# A minibinder against a UTRA domain-containing protein

The target, a UTRA domain-containing protein: MWINDLCRELERSGYAGQRLTMLFGGPHQSLPSFQRAGVQPGDRIYPVRVHRTRLHVLGMLEVAHIVPYENVGSVLPDDDYVKLLDWRPLKAGCVTEVLVGPPGAPLTFDTVVPGDLLERLTFTSRRGERLLKYVEDGRLIRSVSLHGIYRLAADSAEELDQLVRRDGPSGGADEV

The starting binder, 73 residues long: MINSNYVFGSSDYKKEAKQDIDLIKEFLEHFLEQFIDELEDNAGTELAEKIEIERQAELPELLKIYKELLKKQ

Modelled complex:
């Protein structure tokens, strides 16, 4: 969902600074299922992208509901997000579910994960903890390494949350 | 009280993989790992059969990319 062409279109269309209320899922690796990954109400999702070997955190959504996409017409607050799902790569993946939540962190396209955080960013699964592959000198040299949905270790999640809060509406102009 | 946190990302792996067979191999390993995790985490639930059907439907395109790159070697 968050490929660089989509991010450019969202930014050009003036979506930067708007708070996330929905995220779309599907049945495949390219558009993964939040339900099948074990996402529950109360969980937080940090959409990310890899751009020019840097990991960007795009925002945050705290999940209130997971609904089948067939039911989304009753809960959709604005059809502009649906128009963006007409983007050709997403149509190939087919949306099947929607996360819905209260207004989350503002959508941003310039919040970079610092290289030292990138090198220690930790994910968890039933097999234990793991670091990102393909991190060299604080750069993520392959974009495929985060293609999907991945559970963060608690310390890593707190660090990402601090990045997202620092770049929120009240603090969005404090960087040079 | 106790919540999980996730990243959700996407890449244009098909463009990257067209030039490097090691990338499509890495994606296939990643795909299989998450497919297996989904099956194990949802074993005995109504989702298990759906997961198998939907994940298997993605596999032909991935194998096509891999086979095309093998021809270039």
């Amino acid at each position: 969902m968050w490929i660089n062409d989509l991010c450019r279109e969202l930014e050009r269309s003036g979506y930067a600074g708007q708070r996330l209320t929905m995220l779309f899922g599907g049945p495949h690796q390219s558009l993964p299922s939040f339900q099948r990954a074990g996402v529950q109400p109360g969980d937080r999702i940090y959409p990310v992208r890899v751009h020019r070997t840097r990991l960007h955190v795009l925002g945050m959504l705290e999940v209130a509901h997971i609904v089948p996409y067939e039911n989304v017409g009753s809960v959709l607050p604005d059809d502009d997000y649906v128009k963006l799902l007409d983007w050709r790569p997403l149509k190939a993946g087919c949306v099947t579910e929607v996360l819905v939540g209260p207004p989350g962190a503002p959508l941003t396209f310039d919040t970079v994960v610092p290289g030292d955080l990138l090198e220690r960013l930790t994910f968890t699964s039933r097999r234990g903890e793991r670091l990102l592959k393909y991190v060299e000198d604080g750069r993520l040299i392959r974009s495929v390494s985060l293609h999907g949905i991945y559970r963060l270790a608690a310390d890593s999640a707190e660090e990402l949350d601090q990045l997202v809060r620092r770049d929120g509406p009240s603090g969005g102009a404090d960087e040079v | 009280m106790i919540n999980s946190n996730y990243v959700f990302g996407s890449s244009d792996y098909k463009k990257e993989a067209k030039q490097d067979i090691d990338l499509i191999k890495e994606f296939l390993e990643h795909f299989l790992e998450q497919f297996i995790d989904e099956l194990e985490d949802n074993a005995g639930t109504e989702l298990a059969e759906k997961i198998e059907i939907e994940r298997q439907a993605e596999l032909p395109e991935l194998l096509k990319i891999y086979k095309e790159l093998l021809k270039k070697q």

The binder slots an N-terminal strand between target strands, pairing with Arg44 to Val48 on one side and Gly148 to Leu152 on the other. Its helices lie across the target's Arg142 to His147 loop and a basic surface that includes Arg36, Arg126 and Arg127.

All structures and outcomes here are computational predictions, presumably sensible estimates, and none has been measured. Each step changes the binder and is compared with the working design, the best one so far.

## The second and third helices

The first step, Leu47Ile, is expected to reduce affinity. Leu47, in the binder's third helix, rests against target Gln35, and the variant cannot be placed reliably on the target. Isoleucine branches closer to the backbone and may suit this helix less well, but that is only an inference. Leucine stays.

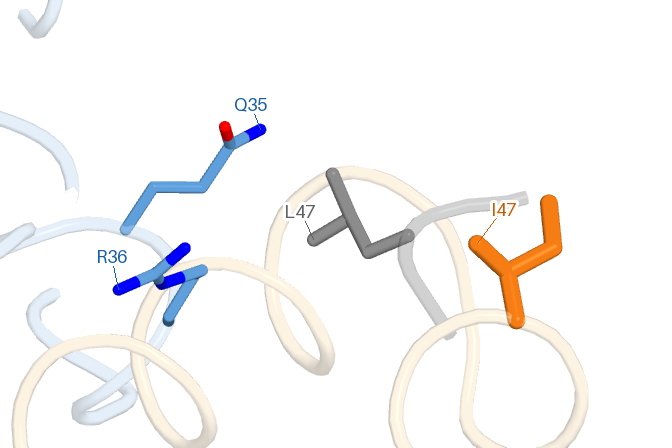
Leu47Ile overlaid on the earlier pose near target Gln35 and Arg36, with the old side chain gray, the new one orange and target residues blue. The close-ups each come from a single predicted structure, whose polar contacts are dashed; some don't hold up in repeat predictions, and the text doesn't count them.

With Leu23Ser, predicted affinity is about unchanged. In the second helix, leucine's packing against target Arg142 gives way to a hydrogen bond from serine to the same residue. The exchange looks roughly even, and it is not kept.

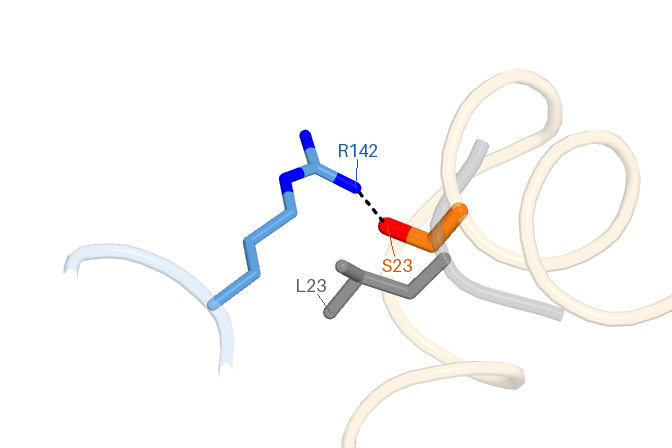
Leu23Ser beside target Arg142.

Glu40Lys is predicted to bind worse. Binder Glu40, further along that helix, forms a salt bridge with target Arg126. The lysine variant has no dependable pose, but a positive charge facing arginine would plausibly turn attraction into repulsion. The glutamate remains.

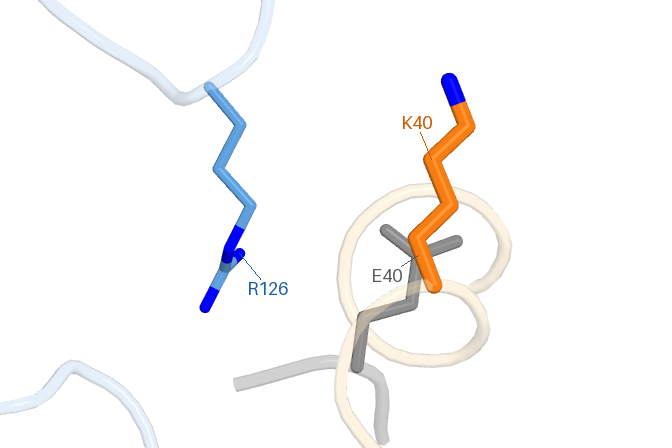
Glu40Lys overlaid on the earlier pose beside target Arg126.

Phe31Gln makes little difference to expected affinity. The second-helix phenylalanine only grazes target Gln29, and the glutamine only grazes target His147. Neither seems to contribute much directly, and the working design keeps Phe31.

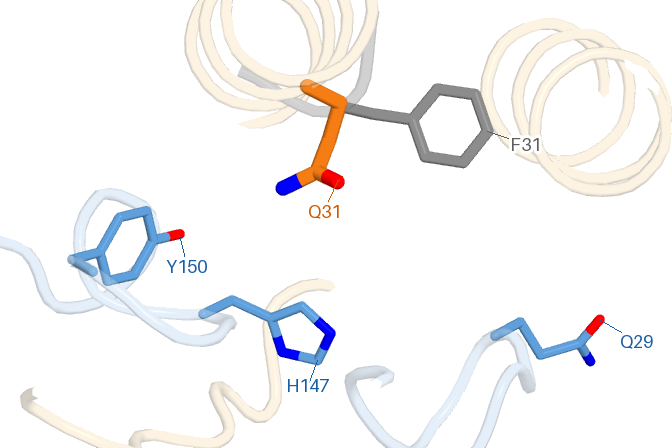
Phe31Gln among target Gln29, His147 and Tyr150.

## The strand and the helical face

Together, Phe8Thr, Leu23Ala and Glu40Asp are expected to enhance affinity. In the binder's strand, Phe8 packs against target Trp2, Pro32 and Phe34. Threonine instead touches target Phe34, Ile45 and Pro47, preserves the backbone pairing with Tyr46 and Val48, and adds a hydrogen bond to the backbone of Gly148. A branched side chain with a hydroxyl is a natural fit for such a strand position.

Binder Ala23 still touches target Arg142, while Asp40 forms a salt bridge with target Arg127 and hydrogen-bonds through its backbone to Arg126. The credit cannot be divided among the three changes, and all enter the working design.

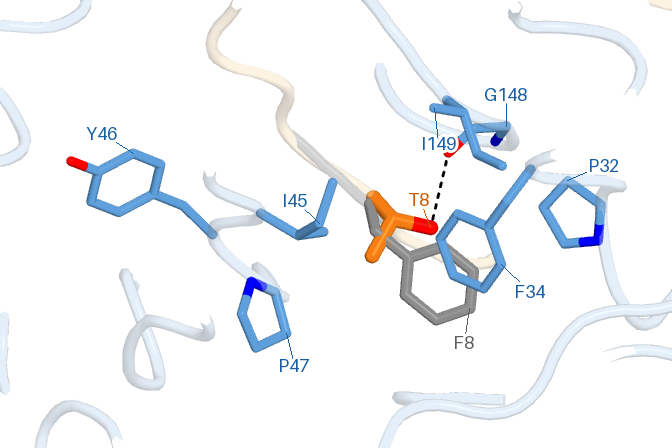
Phe8Thr among target Pro32, Phe34, Ile45, Tyr46, Pro47, Gly148 and Ile149.

Phe35Tyr is predicted to bind about as well as the working design. Neither ring makes lasting contact with the target from this second-helix position, so the added hydroxyl has no evident partner there. The change is dropped.

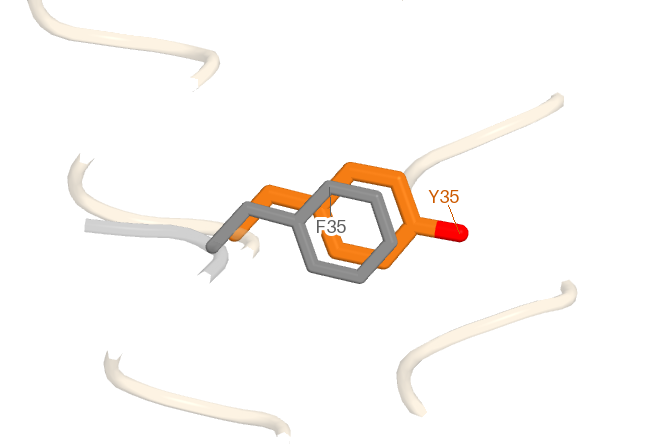
Phe35Tyr, with no target residue close enough to be drawn.

Combining Tyr6His, Val7Leu and Ile51Phe is expected to reduce affinity sharply. In the binder's strand, Tyr6 nestles among target Val39, Asp43, Ile45, Ile149, Tyr150 and Arg151, and Val7 meets target Val48, Phe123, Tyr150 and Leu152. Binder Ile51, in the third helix, lies against target Arg36. No reliable complex emerges. Reshaping such well-packed residues could spoil the fit, but no single change can be blamed, and none is kept.

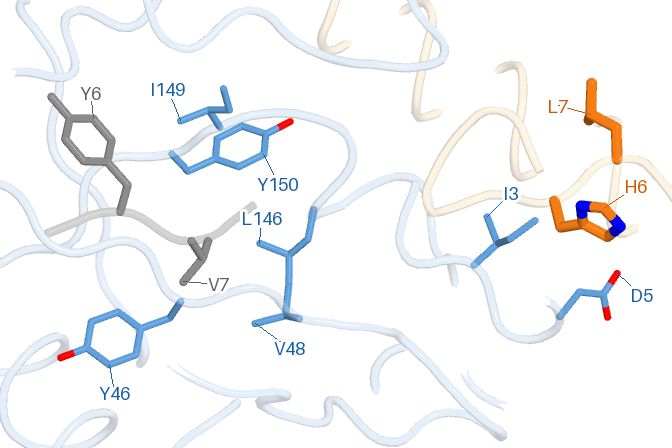
Tyr6His and Val7Leu overlaid on the earlier pose near target Tyr46, Val48, Leu146, Ile149 and Tyr150.

Ile51Met, on its own, is predicted to bind far worse. Methionine still touches target Arg36, but binder Glu38 stops packing against that arginine, and binder Phe27 loses target Gln29. Perhaps compact isoleucine holds the helices in place better than flexible methionine, though these shifts hardly explain so large an effect. Ile51 stays.

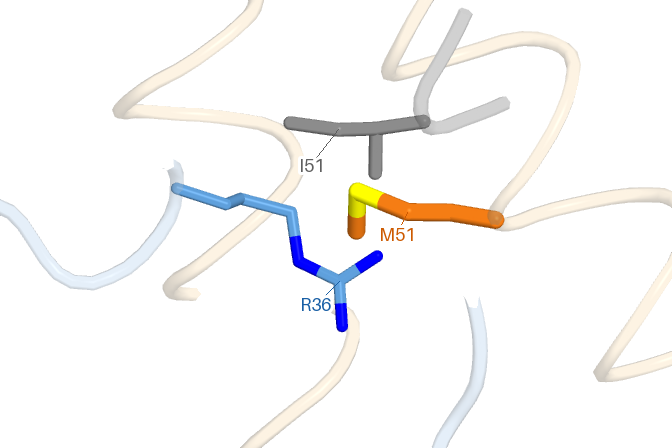
Ile51Met against target Arg36.

## Around the Arg142 to His147 loop

Expected affinity falls steeply with Tyr13Leu, Glu16Lys and Asp22Glu. In the binder's first helix, Tyr13 only brushes target Gln29 and Ser143, while Glu16 hydrogen-bonds to both the side chain and backbone of Ser143. Binder Asp22 has marginal contact with target Arg142. The variant's placement is uncertain. Lysine cannot accept hydrogen bonds as glutamate does and would bring positive charge near Arg142, which makes it a suspect, but it is not tested alone. The set is discarded.

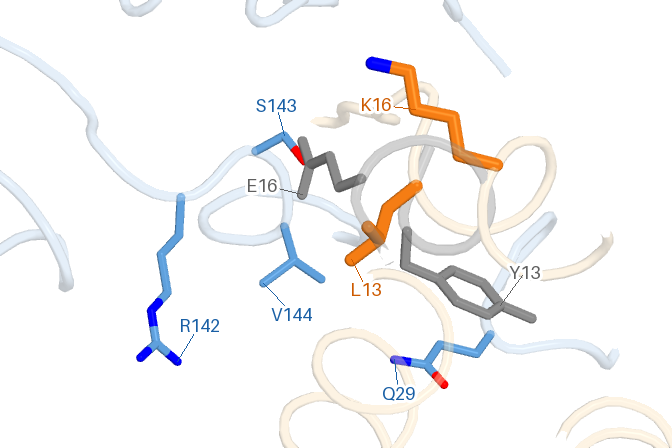
Tyr13Leu and Glu16Lys near target Gln29, Arg142, Ser143 and Val144.

Ala23Ser is predicted to bind worse. Serine again swaps packing on target Arg142 for a hydrogen bond, while binder Glu16 loses its bond to the backbone of target Ser143. Serine was neutral against leucine in the starting design, so in neither setting does the new bond bring a net gain. Alanine's stronger helix preference may matter here, and it is retained.

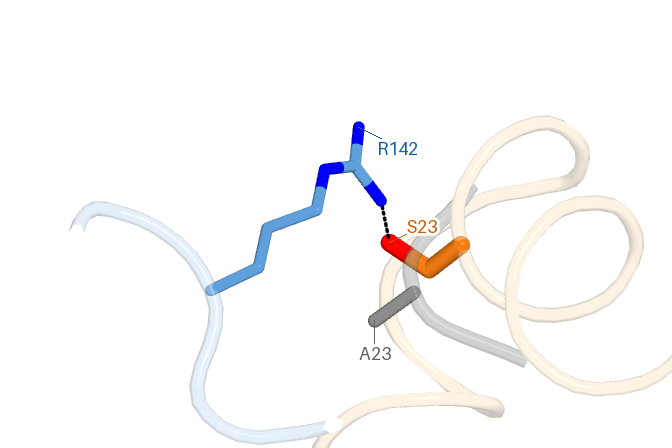
Ala23Ser beside target Arg142.

A large predicted loss of affinity follows Asp20Glu, Phe27Trp and Glu54Lys. Binder Asp20, in a loop, forms a salt bridge with target Arg142, and binder Phe27 fits against target Gln29, Val144 and His147. Glu54, in the third helix, touches target Pro27 and pairs with Arg36. Without a trustworthy pose, crowding by tryptophan and repulsion between lysine and Arg36 are both only possibilities. The working design is unchanged.

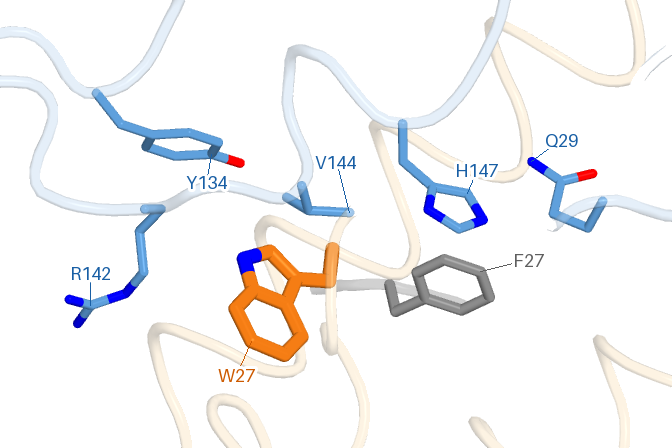
Phe27Trp among target Gln29, Tyr134, Arg142, Val144 and His147.

## The start of the strand and the Arg126 to Arg127 patch

Tyr6Lys is expected to reduce affinity greatly. The binder gives up the ring that packs among target Val39, Ile45, Ile149 and Tyr150, and the model finds no convincing way to seat it. A slender, charged side chain is probably a poor substitute in this largely nonpolar setting. The histidine-containing variant is also consistent with a need for tyrosine, which stays.

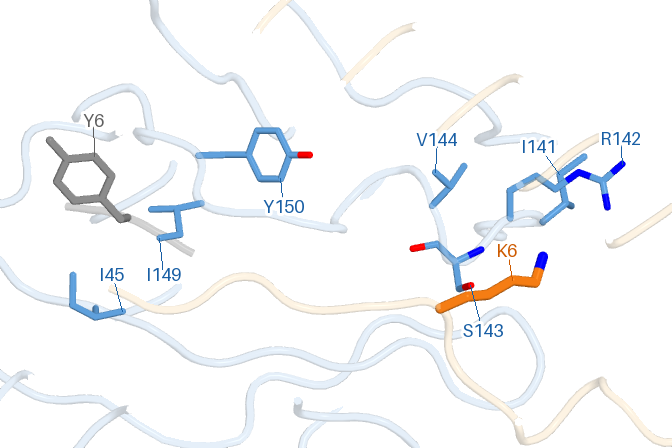
Tyr6Lys overlaid on the earlier pose near target Ile45, Ile141, Arg142, Ser143, Val144, Ile149 and Tyr150.

Asn5Lys, Asp41Glu and Leu47Phe together leave predicted affinity much as it was. Like asparagine, binder Lys5 pairs through its backbone with target Leu152 and touches Tyr46 and Ala157, but it brings its charge close to target Arg44. Binder Glu41 adds a salt bridge to its predecessor's packing on target Arg126, and Phe47 takes over leucine's contact with target Gln35. Gains and losses may cancel, and none of these changes is adopted.

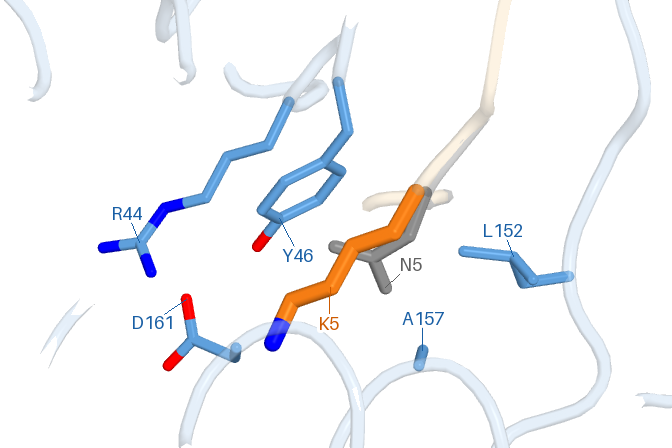
Asn5Lys among target Arg44, Tyr46, Leu152, Ala157 and Asp161.

Ile36Asp is predicted to bind much worse. Both side chains make only glancing contact with target Arg127, and aspartate gains no salt bridge. Elsewhere, binder Asp12 and Glu16 lose hydrogen bonds to target Ser143. The local contacts do not explain the result; aspartate may unsettle the binder's second helix or its internal packing. Ile36 is kept.

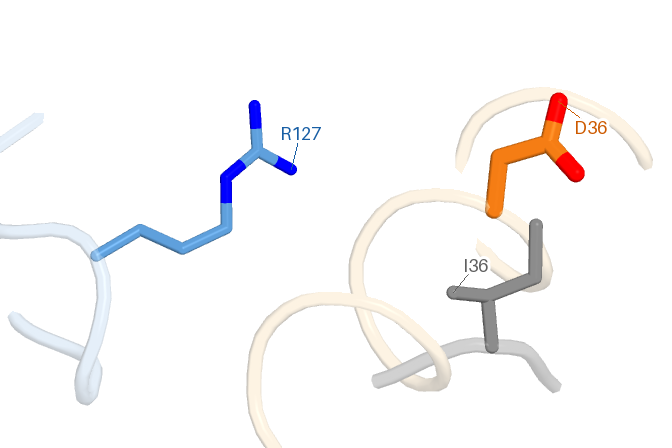
Ile36Asp near target Arg127.

For Asn5Arg, expected affinity hardly moves. The arginine preserves the backbone pairing with target Leu152, packs against target Arg44, Tyr46 and Ala157, and reaches Glu158 for a salt bridge. That charge pair brings no net benefit, and with the lysine variant it suggests that this position tolerates different side chains. Asn5 remains.

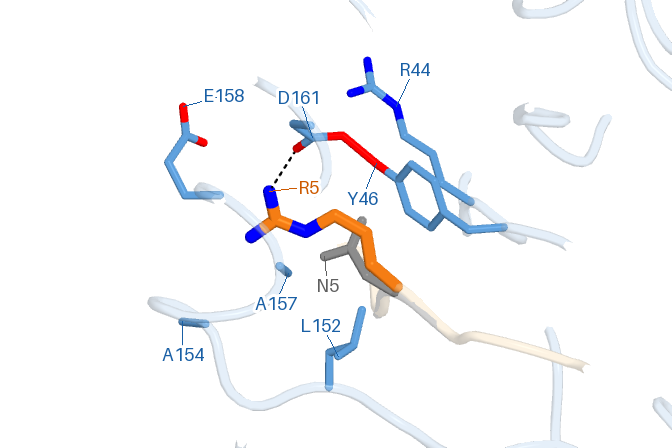
Asn5Arg near target Arg44, Tyr46, Leu152, Ala157, Glu158 and Asp161.

## Beside His147 and Arg36

Tyr13Leu alone is expected to enhance affinity substantially. Where tyrosine only skims target Gln29 and Ser143, leucine packs against target His147, and binder Glu16 now packs against target Arg142. The smaller side chain may let the first helix settle more closely on the loop. The earlier loss with Tyr13Leu therefore probably came from Glu16Lys, Asp22Glu or the combination. Leu13 joins the working design.

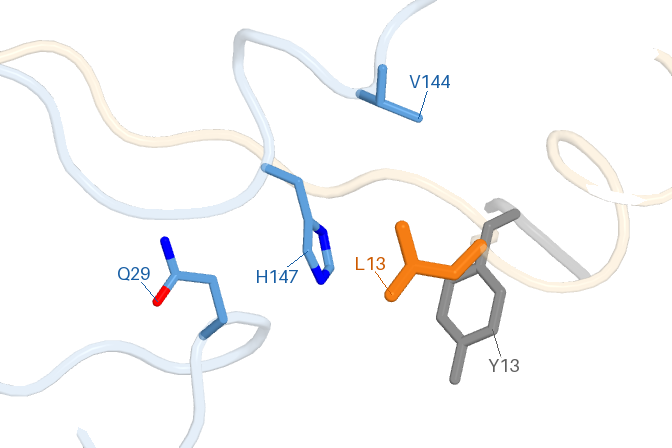
Tyr13Leu among target Gln29, Val144 and His147.

With Glu54Leu, the design is predicted to bind far worse. Binder Glu54 packs against target Pro27 and forms a salt bridge with Arg36, whereas leucine keeps no consistent hold on the target. Together with the lysine-containing variant, this suggests that the position needs its negative charge. Glutamate stays.

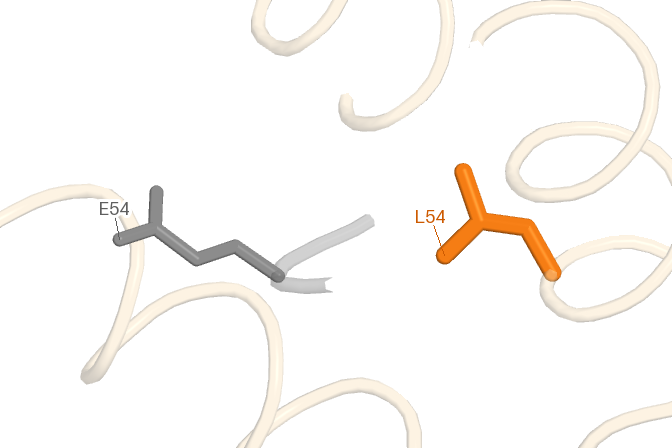
Glu54Leu with the old binder overlaid on the new pose and no target residue close enough to be drawn.

## What this target wants from a binder

The best design overall carries Phe8Thr, Tyr13Leu, Leu23Ala and Glu40Asp. It is predicted to bind far better than the starting binder, with a confidently modelled interface.

Its sequence: MINSNYVTGSSDLKKEAKQDIDAIKEFLEHFLEQFIDELDDNAGTELAEKIEIERQAELPELLKIYKELLKKQ

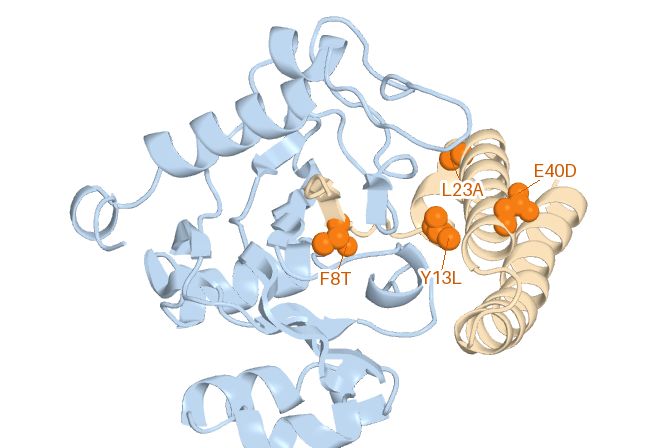
The whole final complex, with the target pale blue, the binder pale orange and side chains that differ from the start as orange spheres.

The predictions favor a binder strand paired with the target on both edges, with aromatic Tyr6 against target Ile45 and Ile149 and nonpolar Val7 against target Val48 and Phe123. Thr8 adds a hydrogen bond, although its benefit is seen only together with Ala23 and Asp40. At the target's Arg142 to His147 loop, they favor leucine at binder position 13, the clearest single gain, alongside Glu16 bonding to Ser143 and Phe27 packing against His147.

Across the basic surface, the favored design presents acids: Glu33, Asp37, Asp40 and Asp41 toward target Arg126 and Arg127, and Glu38 and Glu54 toward target Arg36. Binder positions 5, 31 and 35 appear tolerant of the replacements tried.

The predictions argue against lysine at binder position 6 or 40, removing the acid at 54, isoleucine at 47 and serine in place of Ala23. They also favor leaving Ile36 and Ile51 alone, even though both have only modest contact with the target.